Single replacements in a minibinder against YwjG

The target was the uncharacterized protein YwjG from Bacillus subtilis.

Target sequence: MLKIFTTQLTGIFSRIQDKESDAIEDGARLLAQAVISGHSIYLYGANELQGVFYEATESKEPFPSVKAFPENAEEVTESDRVLMFCSGTGTAEEQELAKELYEKGAGVVCVSPAAKDSAGIEQYCDVHIDSKLKMPLVPDEDGTRYGFPSLMTALYVYHALSFTLKEILQEYA

Starting binder sequence: MTPEQREFRKAVLRIVRDSIFDILKEVKDHPEDFTREDIERMFEEVAAIARTADPQLAKGLKSLEDVAIAFL

Co-folded model of the target and the binder:
């Protein structure tokens, strides 16, 4: 089972690297605007994806200008940027939040698997990064599946954004 | 928003974002080549491009313009 999980997870990372590099660059460039202007990157993480915020603030290499997404979106200004790690393809509540942020002119980068017919959160964000995690990775004996590494794939995208942002900021520092 | 409108907006967002970074880099590296009026004109041109796709893309530009002016 671990070999299957590792193979599938490595495949997801490779597909993100191969297919999402432009979206990662777009997202990092948008987020960099907040850092350069002395404003905030608000990080939203659904459920277990709150772990991305912990990595961003508590690691040895913290993410610049990051703040926890506020309970009230009114605190977010048009000079701030938002990084959303969404539940699934984006809940109705998350989509409504993204719409509200769009109306404020805040730049929104969303990370989630792409929805069928683009019906998910991607329709309400400025940049969407497809996390490629659509189903559990390990087949069980009864034909069901388990092993849904949502935080692992989110952290891969997070690090890709972090490395890209660092490179951008060094170029314009 | 139609899929076509969404793709156009995405393309314009890229242009606007990249133009902002080009302006910031040029002013930071060569402040003697720019006046305040030059920077204001360049950012108004970026804002005008943004508005062709979505007025919301022109929001937040003032804070970035202020950064460019501070390099002078």
């Amino acid at each position: 089972m671990l070999k299957i999980f590792t193979t599938q997870l490595t495949g997801i990372f490779s597909r993100i690297q191969d297919k999402e590099s432009d979206a990662i660059e777009d997202g990092a460039r948008l987020l960099a605007q907040a850092v350069i202007s002395g404003h905030s990157i608000y990080l939203y993480g659904a459920n277990e994806l709150q772990g991305v915020f912990y990595e961003a603030t508590e690691s040895k290499e913290p993410f610049p200008s990051v703040k926890a997404f506020p309970e009230n979106a009114e605190e977010v200004t048009e000079s701030d940027r938002v990084l959303m790690f969404c539940s699934g393809t984006g809940t109705a509540e998350e989509q409504e939040l993204a719409k509200e942020l769009y109306e404020k002119g805040a730049g929104v980068v969303c990370v989630s698997p792409a929805a069928k017919d683009s019906a998910g959160i991607e329709q309400y964000c400025d940049v969407h990064i497809d996390s490629k995690l659509k189903m559990p990775l390990v087949p069980d004996e009864d034909g069901t599946r388990y092993g849904f590494p949502s935080l692992m794939t989110a952290l891969y995208v997070y690090h890709a954004l972090s490395f890209t942002l660092k490179e951008i900021l060094q170029e314009y520092a | 928003m139609t899929p076509e409108q969404r793709e156009f907006r995405k393309a314009v967002l890229r242009i606007v974002r990249d133009s902002i970074f080009d302006i910031l880099k040029e002013v930071k590296d060569h402040p003697e080549d720019f006046t305040r009026e030059d920077i204001e004109r360049m950012f108004e041109e970026v804002a005008a491009i943004a508005r062709t796709a979505d007025p919301q893309l022109a929001k937040g530009l003032k804070s970035l313009e202020d950064v460019a002016i501070a390099f002078l």

All structures and binding effects here came from model predictions, so experiments might show something different.

Mutant 1. Judged against the starting design, which served as the first template, p.Arg6Thr conferred diminished predicted binding. In helix 1 of the binder, Arg6 had rested against target Gln123, whereas the much shorter threonine found no steady partner. Binder Arg17 also lost contact with target Arg29, and binder Gln56 with target Tyr102, so the cost may have come from small shifts across the interface as much as from position 6 itself. The replacement was dropped.

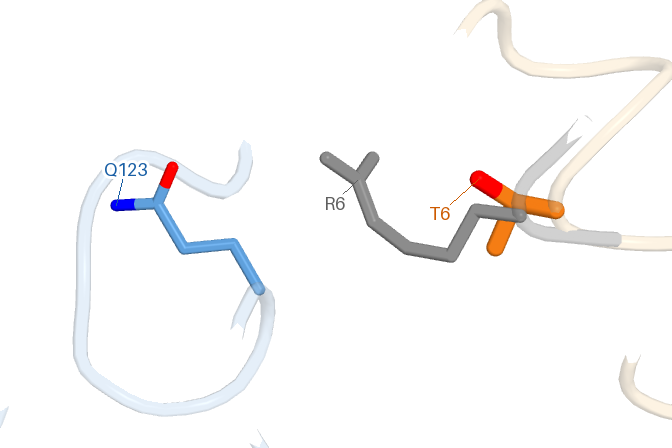
Binder p.Arg6Thr beside target Gln123, with the old side chain in gray, the new one in orange and the target in blue. These views use one predicted model apiece and draw its polar contacts as dashes; the description keeps to bonds found in a majority of the models.

Mutant 2. According to the model, p.Arg17Leu probably improved binding, and by a large margin. Arg17, in binder helix 1, had made a salt bridge to target Asp26 and a hydrogen bond to its backbone, but it had also held a positive charge close to target Arg29. Leucine gave up the polar bonds, stayed packed against both residues and added target Leu30. The likely explanation was that removing the charge repulsion and gaining a hydrophobic neighbor together outweighed the lost salt bridge. This mutant became the template.

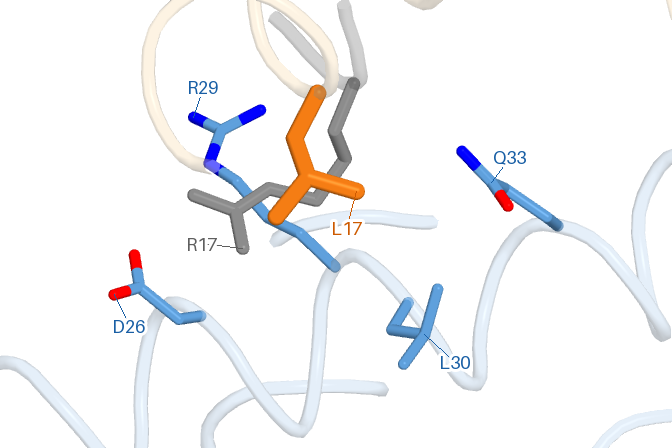
Binder p.Arg17Leu with target Asp26, Arg29, Leu30 and Gln33.

Mutant 3. The prediction for p.Lys25Phe on the target: a probable wash. Further along helix 1, binder Lys25 had lain against target Tyr172 and hydrogen-bonded to its backbone. The phenylalanine ring could not make that bond, but it touched both Glu171 and Tyr172 of the target. Meanwhile, binder Phe21 exchanged those same two residues for target Arg29 and Gln33. One ring seemed to have taken over the other's partners for no net benefit, and Lys25 was kept.

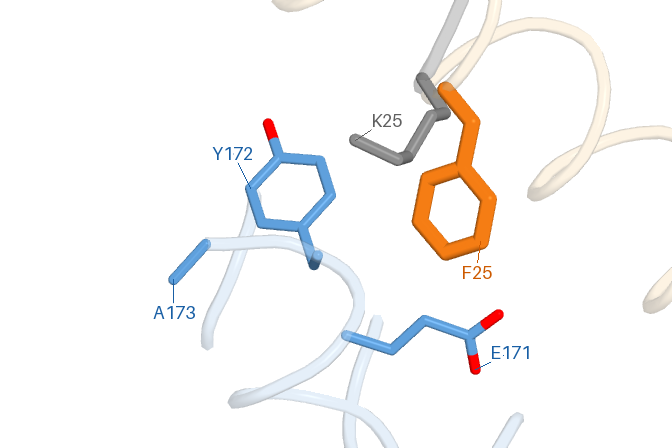
Binder p.Lys25Phe with target Glu171, Tyr172 and Ala173.

Mutant 4. The computed effect of p.Leu64Ser on binding was neutral. Leu64, in binder helix 3, had packed against target Gln33, and serine formed a hydrogen bond with that residue instead. Glutamine offers both methylene groups for packing and an amide for hydrogen bonding, which may be why such different side chains did about equally well. The template retained leucine.

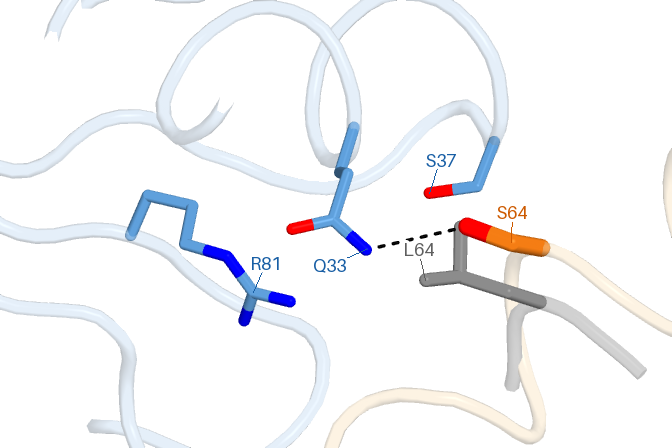
Binder p.Leu64Ser with target Gln33, Ser37 and Arg81.

Mutant 5. Compared with the template, p.Val67Phe gave weaker modelled binding. Binder Val67, in helix 3, had sat against target Ser37, while phenylalanine leaned on target Ile36 instead. Elsewhere, the salt bridge from binder Asp18 to target Arg29 disappeared, as did the hydrogen bond from binder Arg9 to target Tyr102. A ring against isoleucine is reasonable chemistry, but its bulk may have nudged the binder out of position, and new packing along helix 1 evidently did not compensate. The replacement was not carried forward.

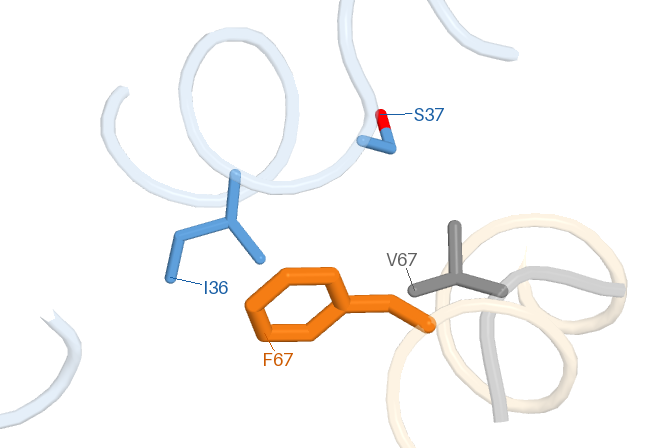
Binder p.Val67Phe with target Ile36 and Ser37.

Mutant 6. In the prediction, p.Lys28Leu probably impaired binding. Both lysine and leucine at this site, late in binder helix 1, touched target Tyr172, so the local contacts did not explain the result. Farther away, binder Arg9 lost both its hydrogen bond and its packing with target Tyr102. That may have contributed, although other contacts were gained. The template kept Lys28.

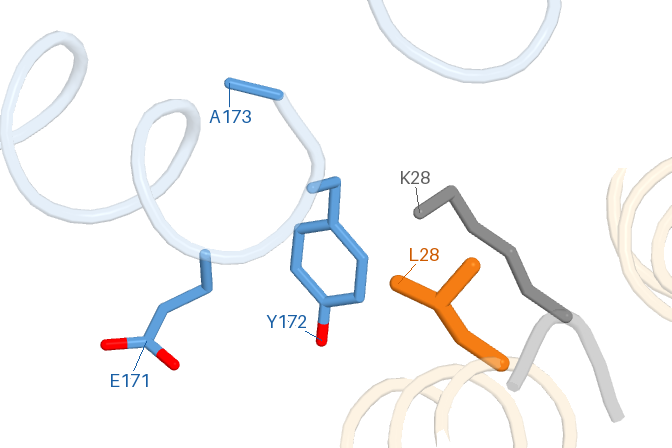
Binder p.Lys28Leu with target Glu171, Tyr172 and Ala173.

Mutant 7. The modelled verdict for p.Gln56Tyr on the target: a probable improvement. Gln56, in the binder loop before helix 3, had contacted only target Tyr102. Tyrosine reached both Tyr102 and Glu103 of the target, and nearby binder Lys59 gained packing against target Lys104. The loop may have settled more comfortably on this patch, though the contacts did not establish that the ring or either new contact was responsible. The replacement joined Leu17 in the new template.

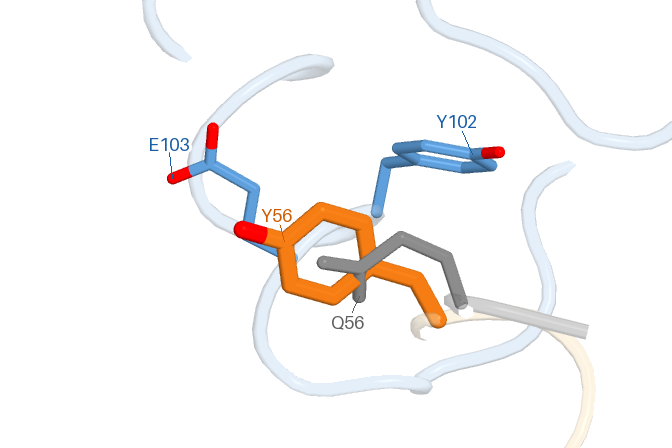
Binder p.Gln56Tyr with target Tyr102 and Glu103.

Mutant 8. Judged against that template, p.Tyr56Asn conferred essentially no change in predicted binding. The small amide in the binder loop stayed against target Tyr102 but no longer reached target Glu103, and binder Lys59 let go of target Lys104. Both contacts that had arrived with tyrosine were thus lost without a clear penalty, which argued against treating them as the explanation for its advantage over glutamine. Tyr56 stayed.

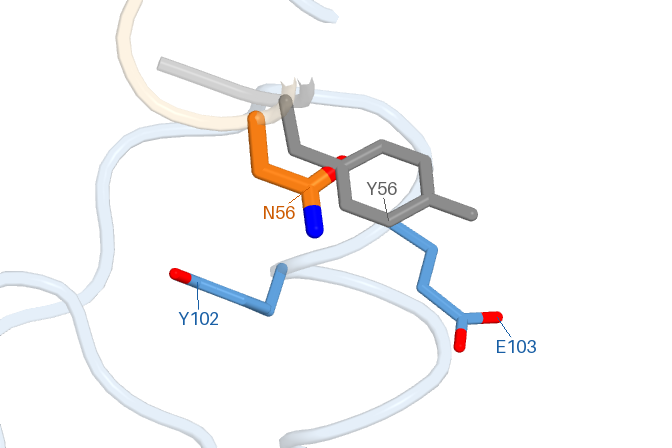
Binder p.Tyr56Asn with target Tyr102 and Glu103.

Mutant 9. As computed, p.Tyr56Asp probably made no difference to binding. Aspartate kept the loop's contacts with target Tyr102 and Glu103, while binder Lys59 again lost target Lys104. A carboxylate beside a glutamate can be repulsive, yet no net cost appeared, perhaps because water screened the charges. The template was unchanged.

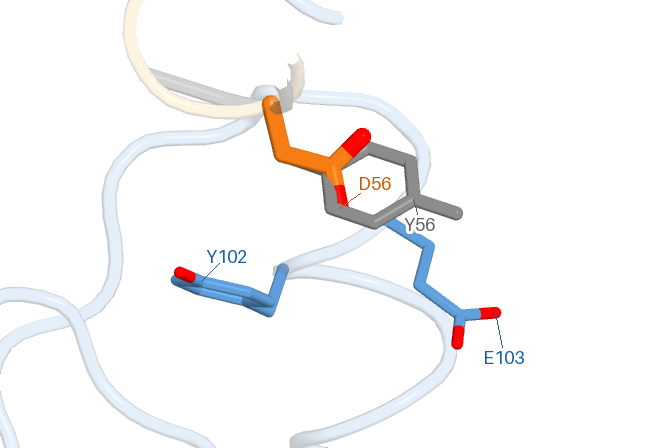
Binder p.Tyr56Asp with target Tyr102 and Glu103.

Mutant 10. The predicted effect of p.Val67Asn on binding was positive. Where valine in binder helix 3 had touched only target Ser37, asparagine packed against both Ile36 and Ser37 of the target and hydrogen-bonded to the Ile36 backbone. A compact amide plausibly suited this spot because it could bond to the main chain while keeping the serine contact, neither of which the bulky phenylalanine had done. This mutant became the template, now carrying Leu17, Tyr56 and Asn67.

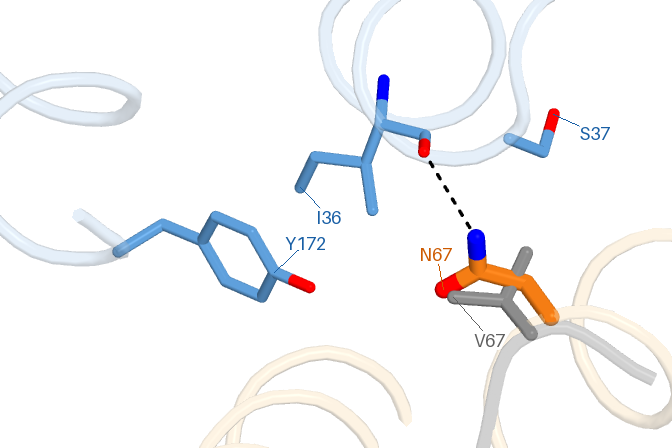
Binder p.Val67Asn with target Ile36, Ser37 and Tyr172.

Mutant 11. Relative to the template, p.Ser63Asp conferred diminished binding in the model. Ser63, in binder helix 3, had only grazed target Ser37, His39 and Ser79. Aspartate made hydrogen bonds to the latter two, but one helical turn away, binder Asn67 lost both its hydrogen bond and its packing with target Ile36. Binder Arg6 also lost a hydrogen bond to target Ser118. The new bonds may not have repaid those losses and the cost of stripping water from a carboxylate. Ser63 was retained.

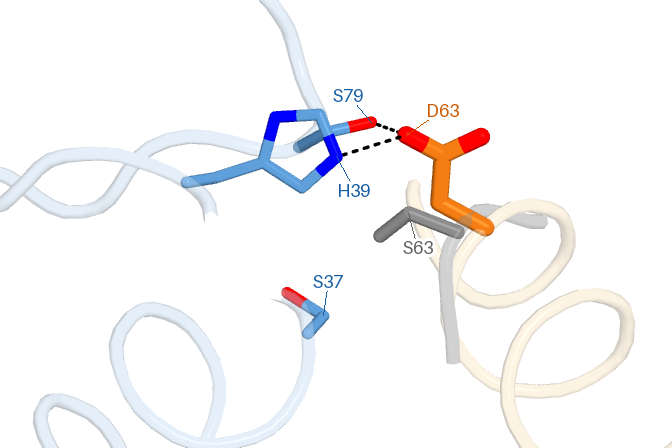
Binder p.Ser63Asp with target Ser37, His39 and Ser79.

Mutant 12. By prediction, p.Tyr56Phe probably left binding where it was. Phenylalanine in the binder loop lay against target Tyr102 and Glu103 just as tyrosine had, suggesting that the hydroxyl added little. Elsewhere, binder Arg9 traded its salt bridge with target Asp126 for a hydrogen bond to the backbone of target Cys125. Tyrosine remained in the template.

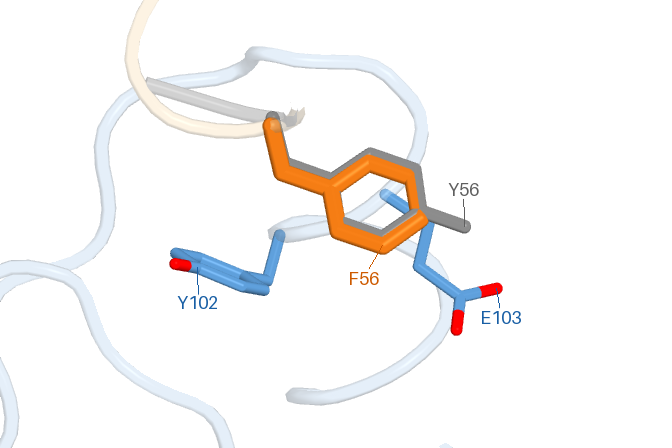
Binder p.Tyr56Phe with target Tyr102 and Glu103.

Mutant 13. The computed result for p.Arg6His on the target: a probable wash. In this template, Arg6 of binder helix 1 had hydrogen-bonded to target Ser118, and histidine made no lasting contact. That bond therefore seemed dispensable. Threonine had also lacked a partner and had fared worse, but in a different template, and the contacts could not separate the effect of the side chain from that of its background. Arg6 was kept.

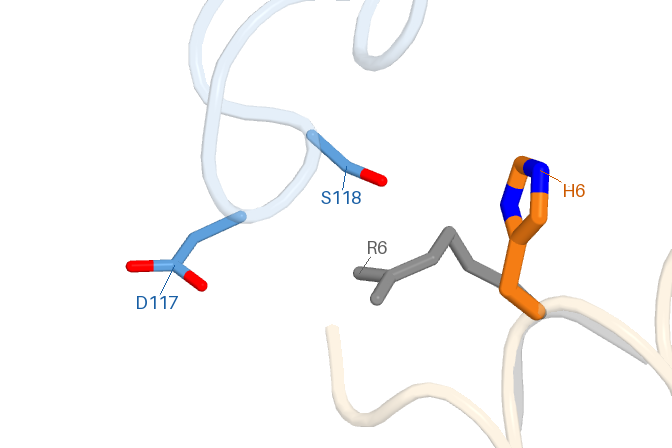
Binder p.Arg6His with target Asp117 and Ser118.

Mutant 14. The modelled effect of p.Ser19Gln on binding was neutral. Neither serine nor the longer glutamine at this site in binder helix 1 had a steady partner on the target. The position presumably faced away from the interface, where exchanging one polar side chain for another would matter little. The template kept Ser19.

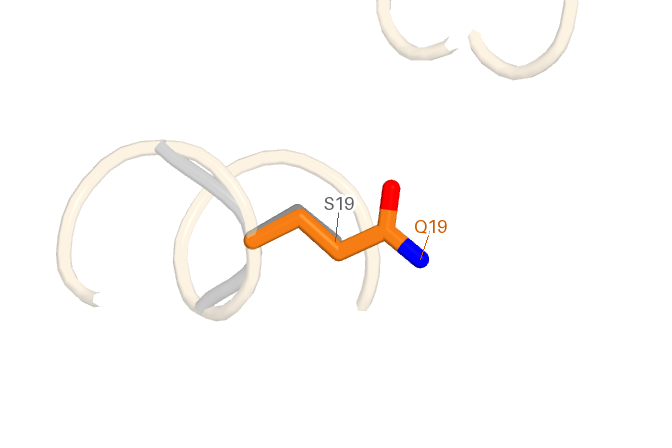
Binder p.Ser19Gln, with no target residue near enough to be drawn.

The best design overall was mutant 10, which carried p.Arg17Leu/p.Gln56Tyr/p.Val67Asn. It was predicted to bind far better than the starting design, and its interface was modelled with confidence.

Final binder sequence: MTPEQREFRKAVLRIVLDSIFDILKEVKDHPEDFTREDIERMFEEVAAIARTADPYLAKGLKSLEDNAIAFL

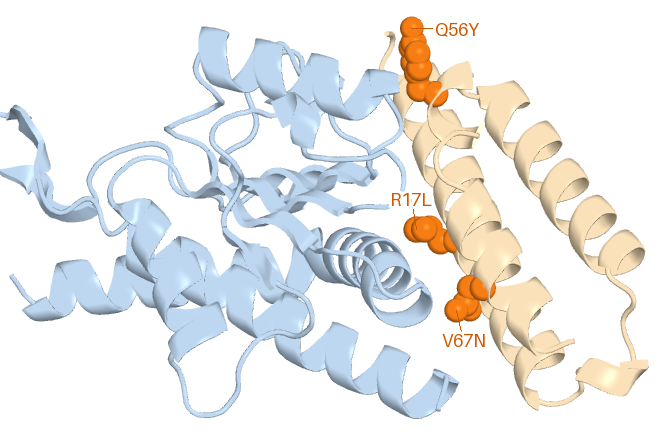
The whole final complex, with the target in pale blue, the binder in pale orange and the side chains of p.Arg17Leu/p.Gln56Tyr/p.Val67Asn as orange spheres.

The predictions favored, above all, leucine over arginine at binder position 17, where an uncharged aliphatic side chain lay across target Asp26, Arg29 and Leu30. Complementary charges flanked it, with binder Arg14 paired to target Asp22 and Asp26, and binder Asp18 to target Arg29. Earlier in helix 1, binder Arg9 engaged target Tyr102 and Asp126, while later on binder Phe21, Lys25 and Lys28 gathered around target Tyr172. Binder positions 9, 14, 18 and 21 were never varied, so their roles rested on modelled contacts alone.

Outside helix 1, the predictions favored a compact hydrogen-bonding side chain, asparagine, at binder position 67 against target Ile36 and Ser37. Binder position 56, beside target Tyr102, was permissive: tyrosine beat glutamine, but asparagine, aspartate and phenylalanine each did about as well as tyrosine. Binder positions 19, 25 and 64 tolerated the one alternative tried at each. The binder choices that the predictions argued against were a positive charge at 17, a bulky ring at 67, aspartate at 63, leucine at 28 and, at least in the starting design, threonine at 6.